# Mutating a minibinder against a GCN5-related N-acetyltransferase

The target is a GCN5-related N-acetyltransferase from Alphaproteobacteria.

Target sequence: MTVQVRVAGPEDRPVLLRFMAALQEYERALEANRTPGPEMAKPHLSHLEEEAAAHQGVMLIAEEEGKPLGFIAAMVDTDPGFFVAEKERRFGYIADIYVEEAARGTGAGQALMAAAEAHFKALGLTQVRLFAVAGNKSAQRFYEKSGYGLYEVSLRKYL

Starting binder sequence: LSRYADFLVYQLYYVRKAIRYISVTLERHPEDLSEKQKKEWTKRLKELLKQEKELEKMIPEQIKEDIRAAQ

Co-folded model of the target and the binder:
């Protein structure tokens, strides 16, 4: 494997903004209620950085020979539900994961996910959660290969 | 059963997360927003603060204390 994963630094902001906007545009093509990527990328990236810093999180970049291929944003979260068993409430949360189309098939997504899960394991967490847009079948296949199963499903009907 | 109370707890939790996102962005990262976005986000913050107050009225005090402890 030539893909390596590292912690994102301030110098990565331009590439992270590009990835963030691209992820949003991809999801917007699948679910039209999303806002345009160029309008959301800056505030969303700053938000992820704030949440990662506040919640034992990390921002990681996958790269090959110094070329960024994708990123993952991961942090600790707590389920507020009264009907969730107390020991199940604290979990690792994957807020965003993105790999450029040209880099798919290189193992970059798997490397990013493995690194985030190792971070959560080091914190003593035993559960990881994420959300996926329903129309994003390729992401769902990737998560299934990564050992994720369905937890909850959200349904919508327009009248 | 308290399925309605659990729904309100999740609603309050997400309303507070949105308030945090918007308020932190406006205070600490205003350069991330256009002037149009600042205006839109300020309006949405006012709406969320009103929703937070309404949800707090609907949730028993003991449950509200537990939500704060979880955050």
């Amino acid at each position: 494997m030539t893909v390596q994963v590292r912690v994102a630094g301030p110098e990565d902001r331009p590439v992270l903004l590009r990835f963030m906007a691209a992820l949003q545009e991809y999801e917007r093509a699948l679910e039209a209620n999303r806002t345009p990527g160029p309008e959301m990328a800056k505030p969303h990236l700053s938000h992820l950085e704030e949440e990662a810093a506040a919640h034992q999180g990390v921002m990681l970049i996958a790269e090959e020979e110094g070329k960024p291929l994708g990123f993952i944003a991961a942090m600790v979260d707590t389920d507020p539900g009264f009907f969730v068993a107390e020991k199940e409430r604290r979990f690792g949360y994957i807020a965003d994961i993105y790999v450029e189309e040209a880099a798919r098939g290189t193992g970059a997504g798997q490397a990013l996910m493995a690194a985030a899960e190792a971070h959560f394991k080091a914190l003593g967490l035993t559960q990881v959660r994420l959300f996926a847009v329903a129309g994003n079948k390729s992401a769902q296949r990737f998560y299934e290969k990564s050992g994720y199963g369905l937890y909850e499903v959200s349904l919508r009907k327009y009248l | 059963l308290s399925r309605y109370a659990d729904f309100l707890v999740y609603q309050l939790y997400y309303v507070r997360k949105a308030i945090r996102y918007i308020s932190v962005t406006l205070e600490r990262h205003p350069e991330d927003l256009s002037e149009k976005q600042k205006k839109e986000w300020t309006k949405r913050l006012k709406e969320l603060l009103k929703q937070e107050k309404e949800l707090e009225k609907m949730i028993p005090e003991q449950i509200k204390e537990d939500i704060r402890a979880a955050q």

All structures and binding changes described here are computational predictions, not experimental observations.

## 1. Y13M/K17D

Both mutations sit in binder helix 1. Y13 hydrogen-bonds to target D77 and the T78 backbone and rests against P80, while binder K17 forms a salt bridge with D77.

Next to the starting design, which is the first parent, the Y13M/K17D variant is predicted to bind worse and is dropped. Its placement is uncertain, but target D77 probably loses both polar partners and faces a like charge.

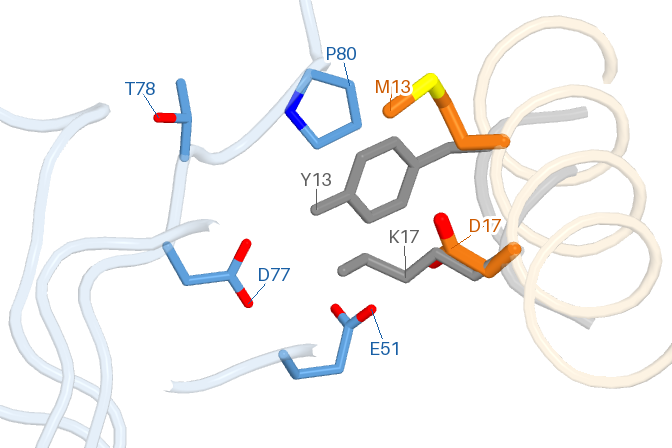
Y13M/K17D near target D77, T78 and P80, with old side chains in gray, new ones in orange and target residues in blue. Only one of the repeated predictions is pictured each time, with dashes for its possible hydrogen bonds; the description keeps to bonds found in a majority of the models.

## 2. Y21A/V24N

Further along helix 1, Y21 lies against target P43 and H47 and hydrogen-bonds to the H44 backbone. Binder V24 touches target E50.

Bearing Y21A/V24N, the binder is expected to bind less strongly, so the parent stays. No reliable complex emerges. Losing the aromatic ring plausibly leaves a gap, though V24N may also contribute.

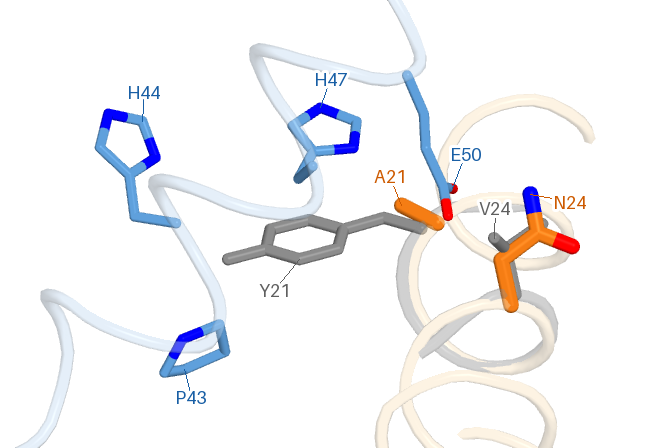
Y21A/V24N with target P43, H44, H47 and E50.

## 3. D32Y/A70E

D32, in the binder's loop, forms a salt bridge with target R13, hydrogen-bonds to S46 and contacts K42 and P43. Binder A70, in helix 2, only grazes target T78.

When you put D32Y/A70E into the binder, predicted affinity falls sharply, and neither mutation is kept. The binding geometry is unresolved, but replacing the well-connected aspartate with a bulky, uncharged ring seems the likelier cause.

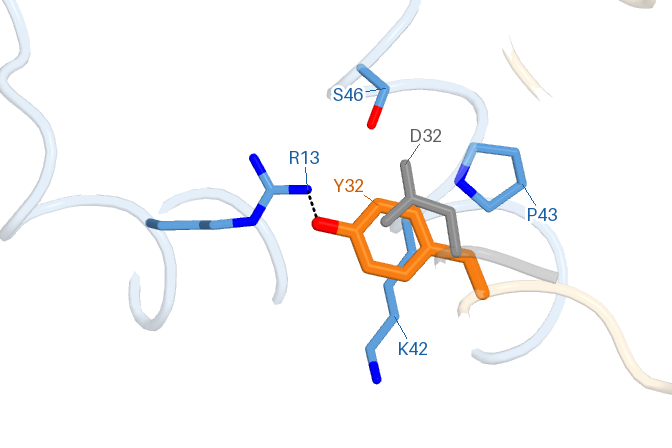
D32Y with target R13, K42, P43 and S46.

## 4. Y13L/Q37N

Binder Y13 contacts target D77, T78 and P80, and Q37 in binder helix 2 hydrogen-bonds to the backbone of target E39.

Next to the parent, this variant is predicted to bind far worse and is discarded. It cannot be placed with confidence. Leucine lacks tyrosine's hydroxyl and asparagine is shorter than glutamine, so hydrogen bonds may fail at both sites.

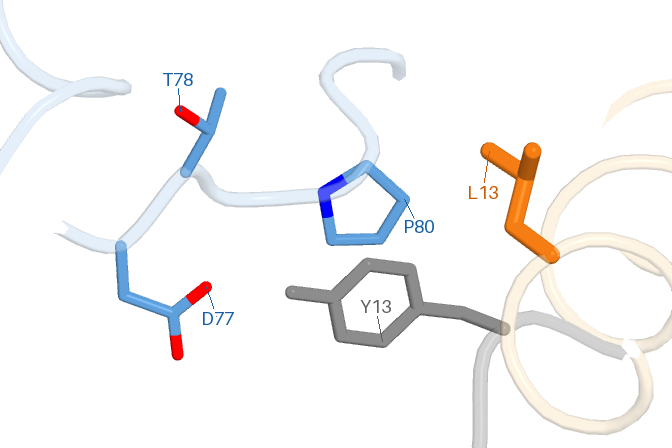
Y13L with target D77, T78 and P80.

## 5. Y10R/Y13K

In helix 1, Y10 lies along target D79, P80 and G81, hydrogen-bonding to D79 and the G81 backbone. Binder Y13 bonds to target D77 and T78.

Bearing Y10R/Y13K, the binder has about the same computed affinity, and the parent stays. Binder R10 merely brushes target D79 and E152, but K13 forms a salt bridge with target D77 and keeps the T78 and P80 contacts. Unlike methionine or leucine, lysine can donate side-chain hydrogen bonds, which may be what position 13 needs.

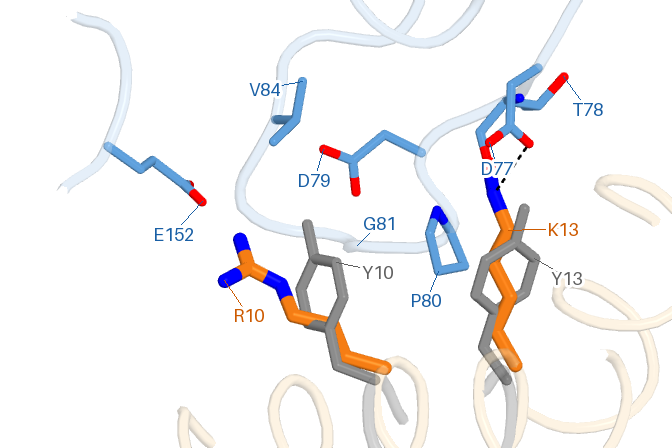
Y10R/Y13K with target D77, T78, D79, P80, G81 and E152.

## 6. D32Q/I63L

Binder D32 pairs with target R13, while I63 in helix 2 leans on target F82.

When you put D32Q/I63L into the binder, modelled affinity drops steeply, and the pair is rejected. There is no trustworthy structure to inspect. Glutamine is polar but neutral, so the lost charge is a reasonable suspect, although I63L cannot be excluded.

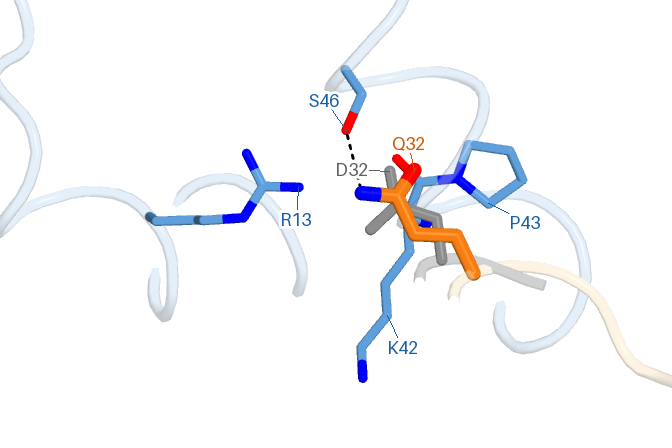
D32Q with target R13, K42, P43 and S46.

## 7. D6L/I63E

Early in helix 1, D6 hydrogen-bonds to the backbone of target F82 and touches F83. Binder I63 also contacts target F82.

Next to the parent, the D6L/I63E variant is predicted to bind about equally well and is not adopted. L6 still touches target F83, which binder Y10 now reaches too, while E63 has no lasting contact. The lost interactions are apparently minor or compensated.

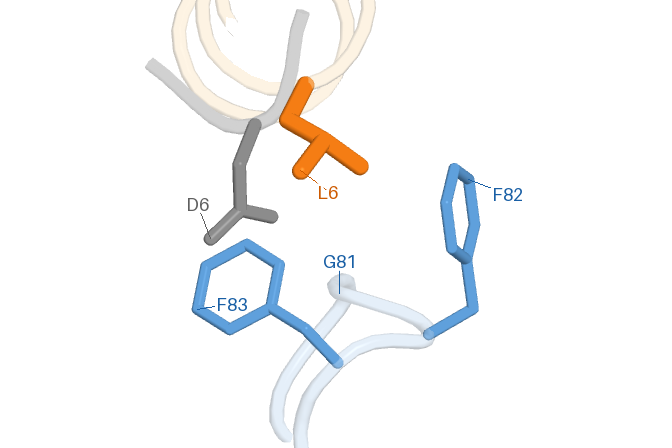
D6L with target G81, F82 and F83.

## 8. H29N/L33I

In the binder's loop, H29 touches target S46 and hydrogen-bonds to E50, and binder L33 sits against target P43.

Bearing H29N/L33I, the binder is predicted to bind less strongly, so the parent stands. The new contacts are uncertain. Asparagine may be too short to span histidine's two partners, or isoleucine's branching may fit the loop less well.

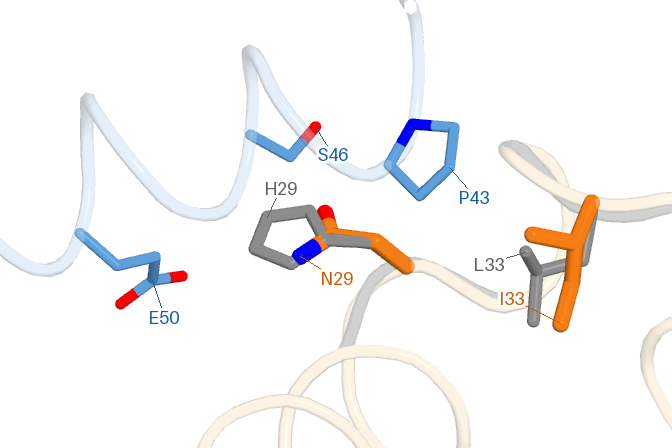
H29N/L33I with target P43, S46 and E50.

## 9. D6S

This mutation shortens binder D6, which bonds to the target's F82 backbone and touches F83.

When you put D6S into the binder, predicted affinity holds, and the parent is unchanged. Serine keeps the F83 contact without the hydrogen bond, suggesting that this bond adds little here.

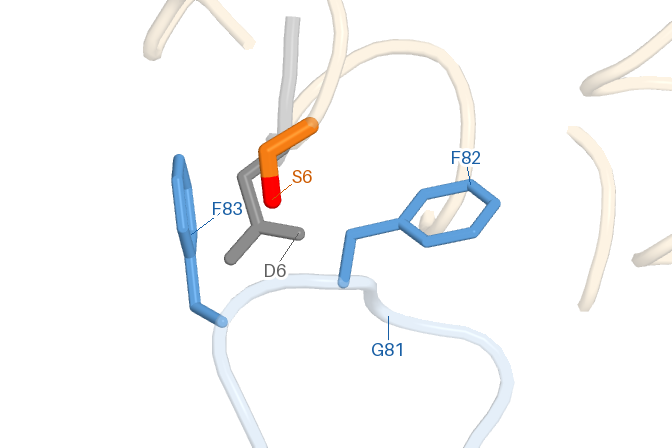
D6S with target G81, F82 and F83.

## 10. T25I

T25, late in binder helix 1, makes only glancing contact with target P43.

Next to the parent, the T25I variant is predicted to bind better and becomes the new parent. I25 nestles against target P43, S46 and H47. Binder Y21 trades its contact with target P43 for packing and a further hydrogen bond at H44, and binder R20 gains packing against target E51. Replacing threonine's hydroxyl with an ethyl group probably fills spare space while preserving the branched shape.

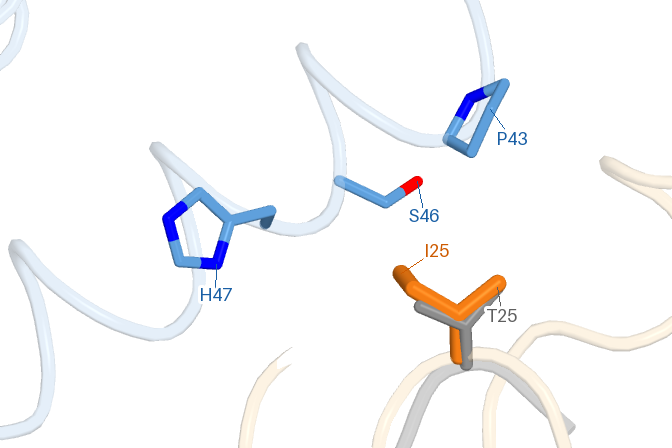
T25I with target P43, S46 and H47.

## 11. D32K

This mutation reverses the charge of binder D32, the partner of target R13 and S46.

Bearing D32K, the binder is expected to bind much less strongly, so D32 stays. No dependable pose results, but the single mutation shows that this position matters. Lysine is probably repelled by target R13 and K42.

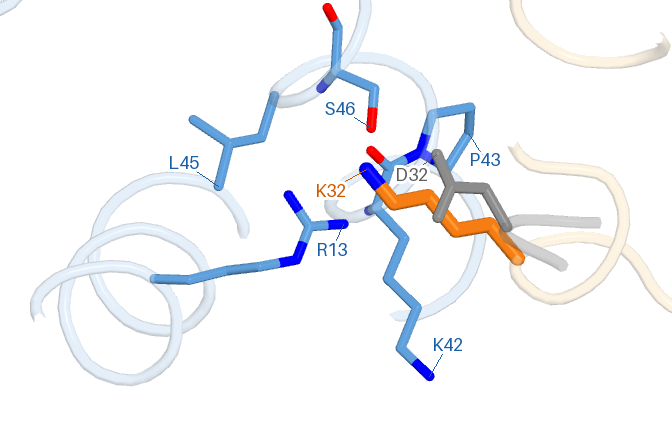
D32K, laid onto the parent's pose, with target R13, K42, P43 and S46.

## 12. I25L/Q37L

Binder I25 contacts target P43, S46 and H47, and binder Q37 bonds to the target's E39 backbone.

When you put I25L/Q37L into the binder, computed affinity falls sharply, and both are dropped. L25 misses target H47, and L37 makes no stable contact. Binder D6, Y10 and Y21 also lose hydrogen bonds to target F82, G81 and H44, respectively. Such scattered losses suggest that the binder shifts, though either mutation could be responsible.

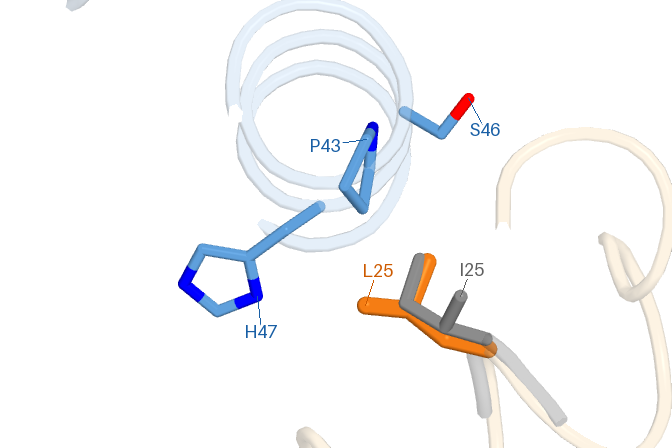
I25L with target P43, S46 and H47.

## 13. R16L

R16 lies in binder helix 1 and has no persistent contact with the target.

Next to the parent, the R16L variant is predicted to bind about as well and is not carried forward. Leucine does not engage the target either, which probably explains the tolerance.

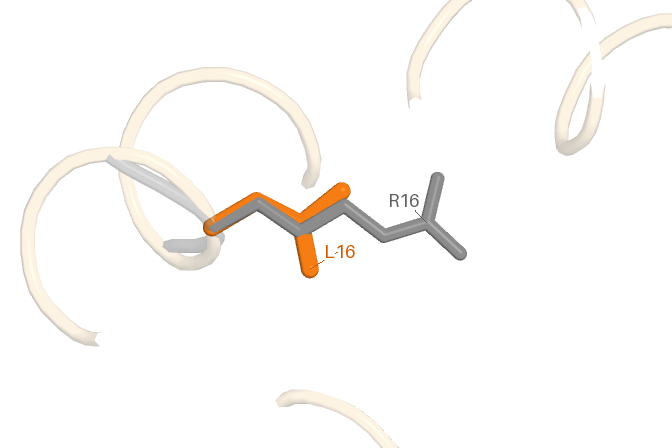
R16L, with no target residue close enough to draw.

## 14. D6T/V24K

In the current parent, D6 touches target G81 and F83 and bonds to the F82 backbone. Binder V24 rests on target E50.

Bearing D6T/V24K, the binder is modelled as binding far less strongly, and the parent stays. T6 retains only target F83, and K24 just skims target E51. Binder V9, Y10 and R20 each lose an interaction too. Since position 6 tolerates serine and leucine in earlier designs, the long, charged K24 is the likelier cause, though threonine's branching could also matter.

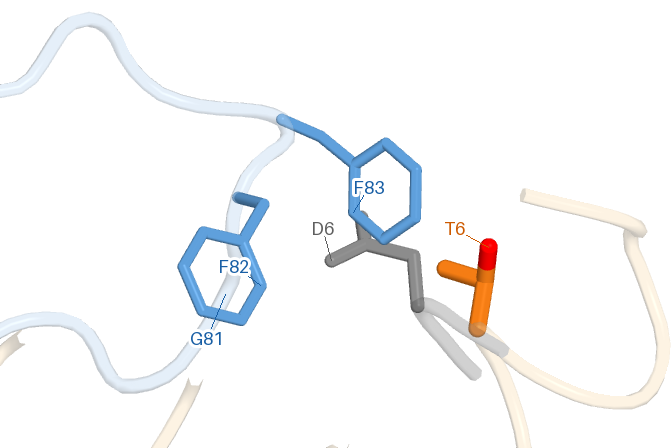
D6T with target G81, F82 and F83.

## 15. L33V

Binder L33 reaches from the loop to target P43.

When you put L33V into the binder, expected affinity holds, and leucine is retained. Valine still contacts P43, so a smaller aliphatic group seems sufficient. This hints that H29N is the costlier mutation in design 8.

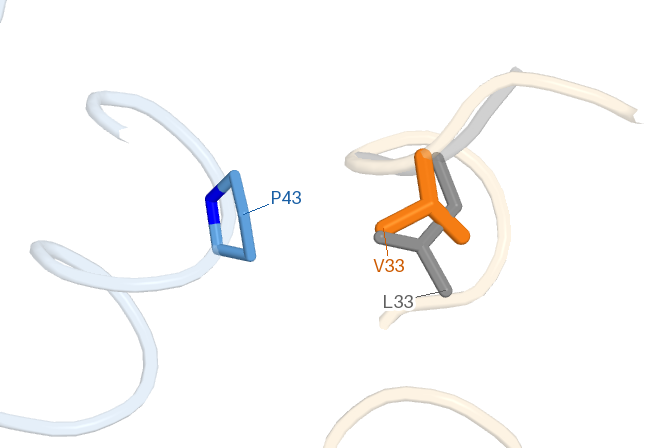
L33V with target P43.

## 16. I25Y/L33W

Binder I25 and L33 both contact target P43, with I25 also meeting S46 and H47.

Next to the parent, the I25Y/L33W variant is predicted to bind far worse and is set aside. Its position on the target is unclear, but two large rings probably crowd the space around P43.

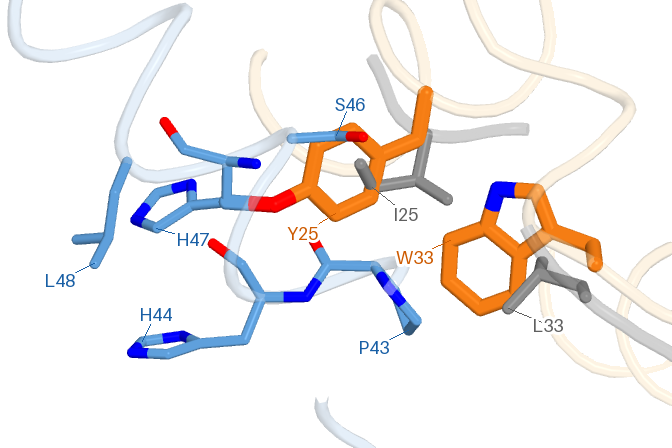
I25Y/L33W with target P43, H44, S46 and H47.

## 17. I25K/A69K

Binder I25 fits against target P43, S46 and H47, whereas A69 in helix 2 has no regular target partner.

Bearing I25K/A69K, the binder is predicted to bind much less strongly, and neither is kept. With no reliable structure, a plausible inference is that burying lysine's charge at position 25 is costly. A69K is not tested alone.

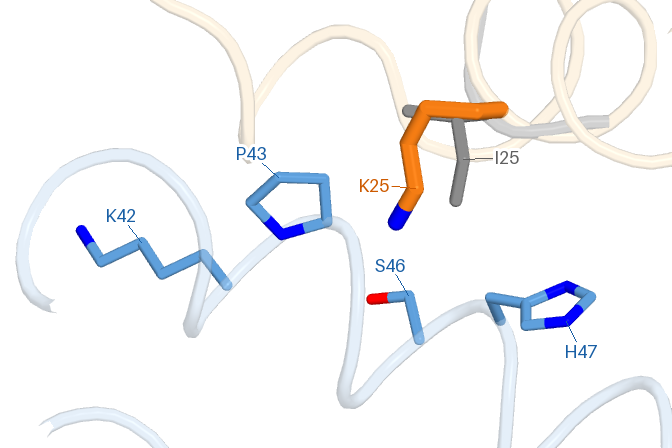
I25K with target K42, P43, S46 and H47.

## 18. Y4R/D6N

Y4 in helix 1 makes no sustained target contact. Binder D6 touches target G81 and F83 and bonds to the F82 backbone.

When you put Y4R/D6N into the binder, predicted affinity rises, and both join T25I in the new parent. R4 stays off the interface, while N6 keeps the F82 bond and F83 contact. The contacts do not explain the gain. Both mutations make the binder more positive, which might suit the acidic stretch around target D79.

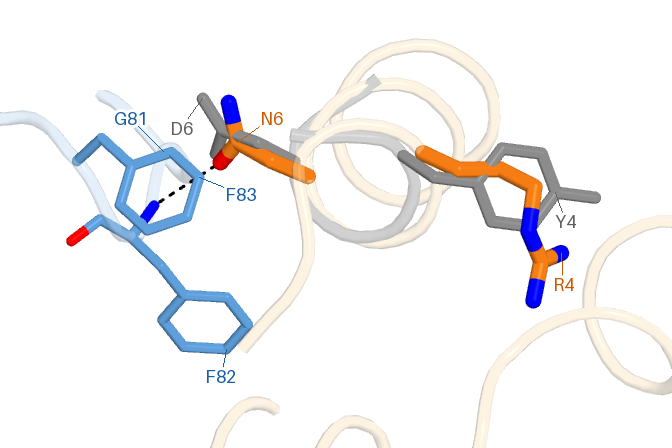
Y4R/D6N with target G81, F82 and F83.

## 19. F7A/P60L

Neither F7 in binder helix 1 nor P60 in helix 2 consistently touches the target.

Next to the parent, the F7A/P60L variant is predicted to bind better, and both are kept. Neither new residue engages the target. Binder A5 gains contact with target F82 as binder I63 loses it, and Y13 loses its bond to target T78. The benefit is presumably indirect: removing proline may regularize helix 2, or the pair may change how the helices fit together.

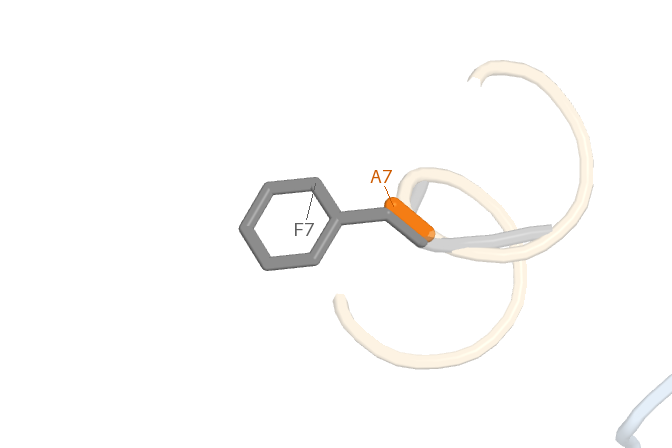
F7A, with no target residue near enough to show.

## What this target wants from a binder

The best design is design 19, which carries Y4R/D6N/F7A/T25I/P60L. Its interface is confidently modelled, and it is predicted to bind far better than the start.

Final sequence: LSRRANALVYQLYYVRKAIRYISVILERHPEDLSEKQKKEWTKRLKELLKQEKELEKMILEQIKEDIRAAQ

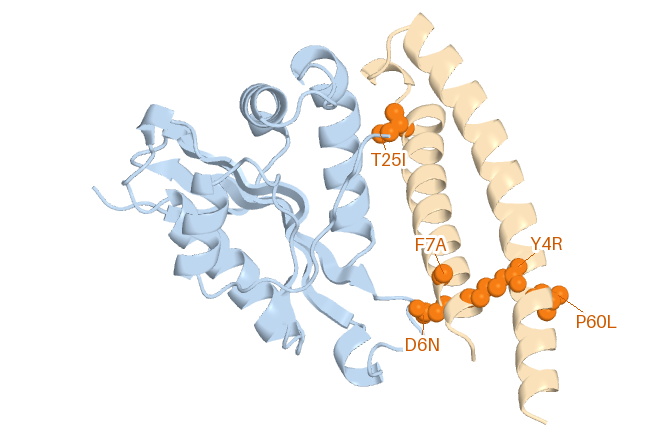
The final complex, with the target pale blue, the binder pale orange and side chains that differ from the start as orange spheres.

The predictions most clearly favor isoleucine at binder position 25, against target P43, S46 and H47, and aspartate at 32, facing target R13. Around these, they favor keeping aromatic Y21 on target H44 and H47, compact V24 and polar H29 by target E50, leucine or valine at 33, and Q37 reaching the target's E39 backbone.

Along helix 1, the favored design meets target D77, E51 and E50 with the basic residues K17, R20 and R28, although the last two are never varied. Position 13 appears to need a hydrogen-bond donor such as tyrosine or lysine. Binder L1, A5, N6, V9 and Y10 cover the target loop from D79 to F83, with position 6 fairly tolerant. Y4R/D6N and F7A/P60L are supported only as pairs.

The predictions argue against reversing the charge at binder position 32, and probably against neutralizing it. On the weaker evidence of paired mutations, they also disfavor nonpolar residues at 13, an acid at 17, alanine at 21, polar or charged residues at 24, a shorter or nonpolar residue at 37, and leucine, tyrosine or lysine at 25.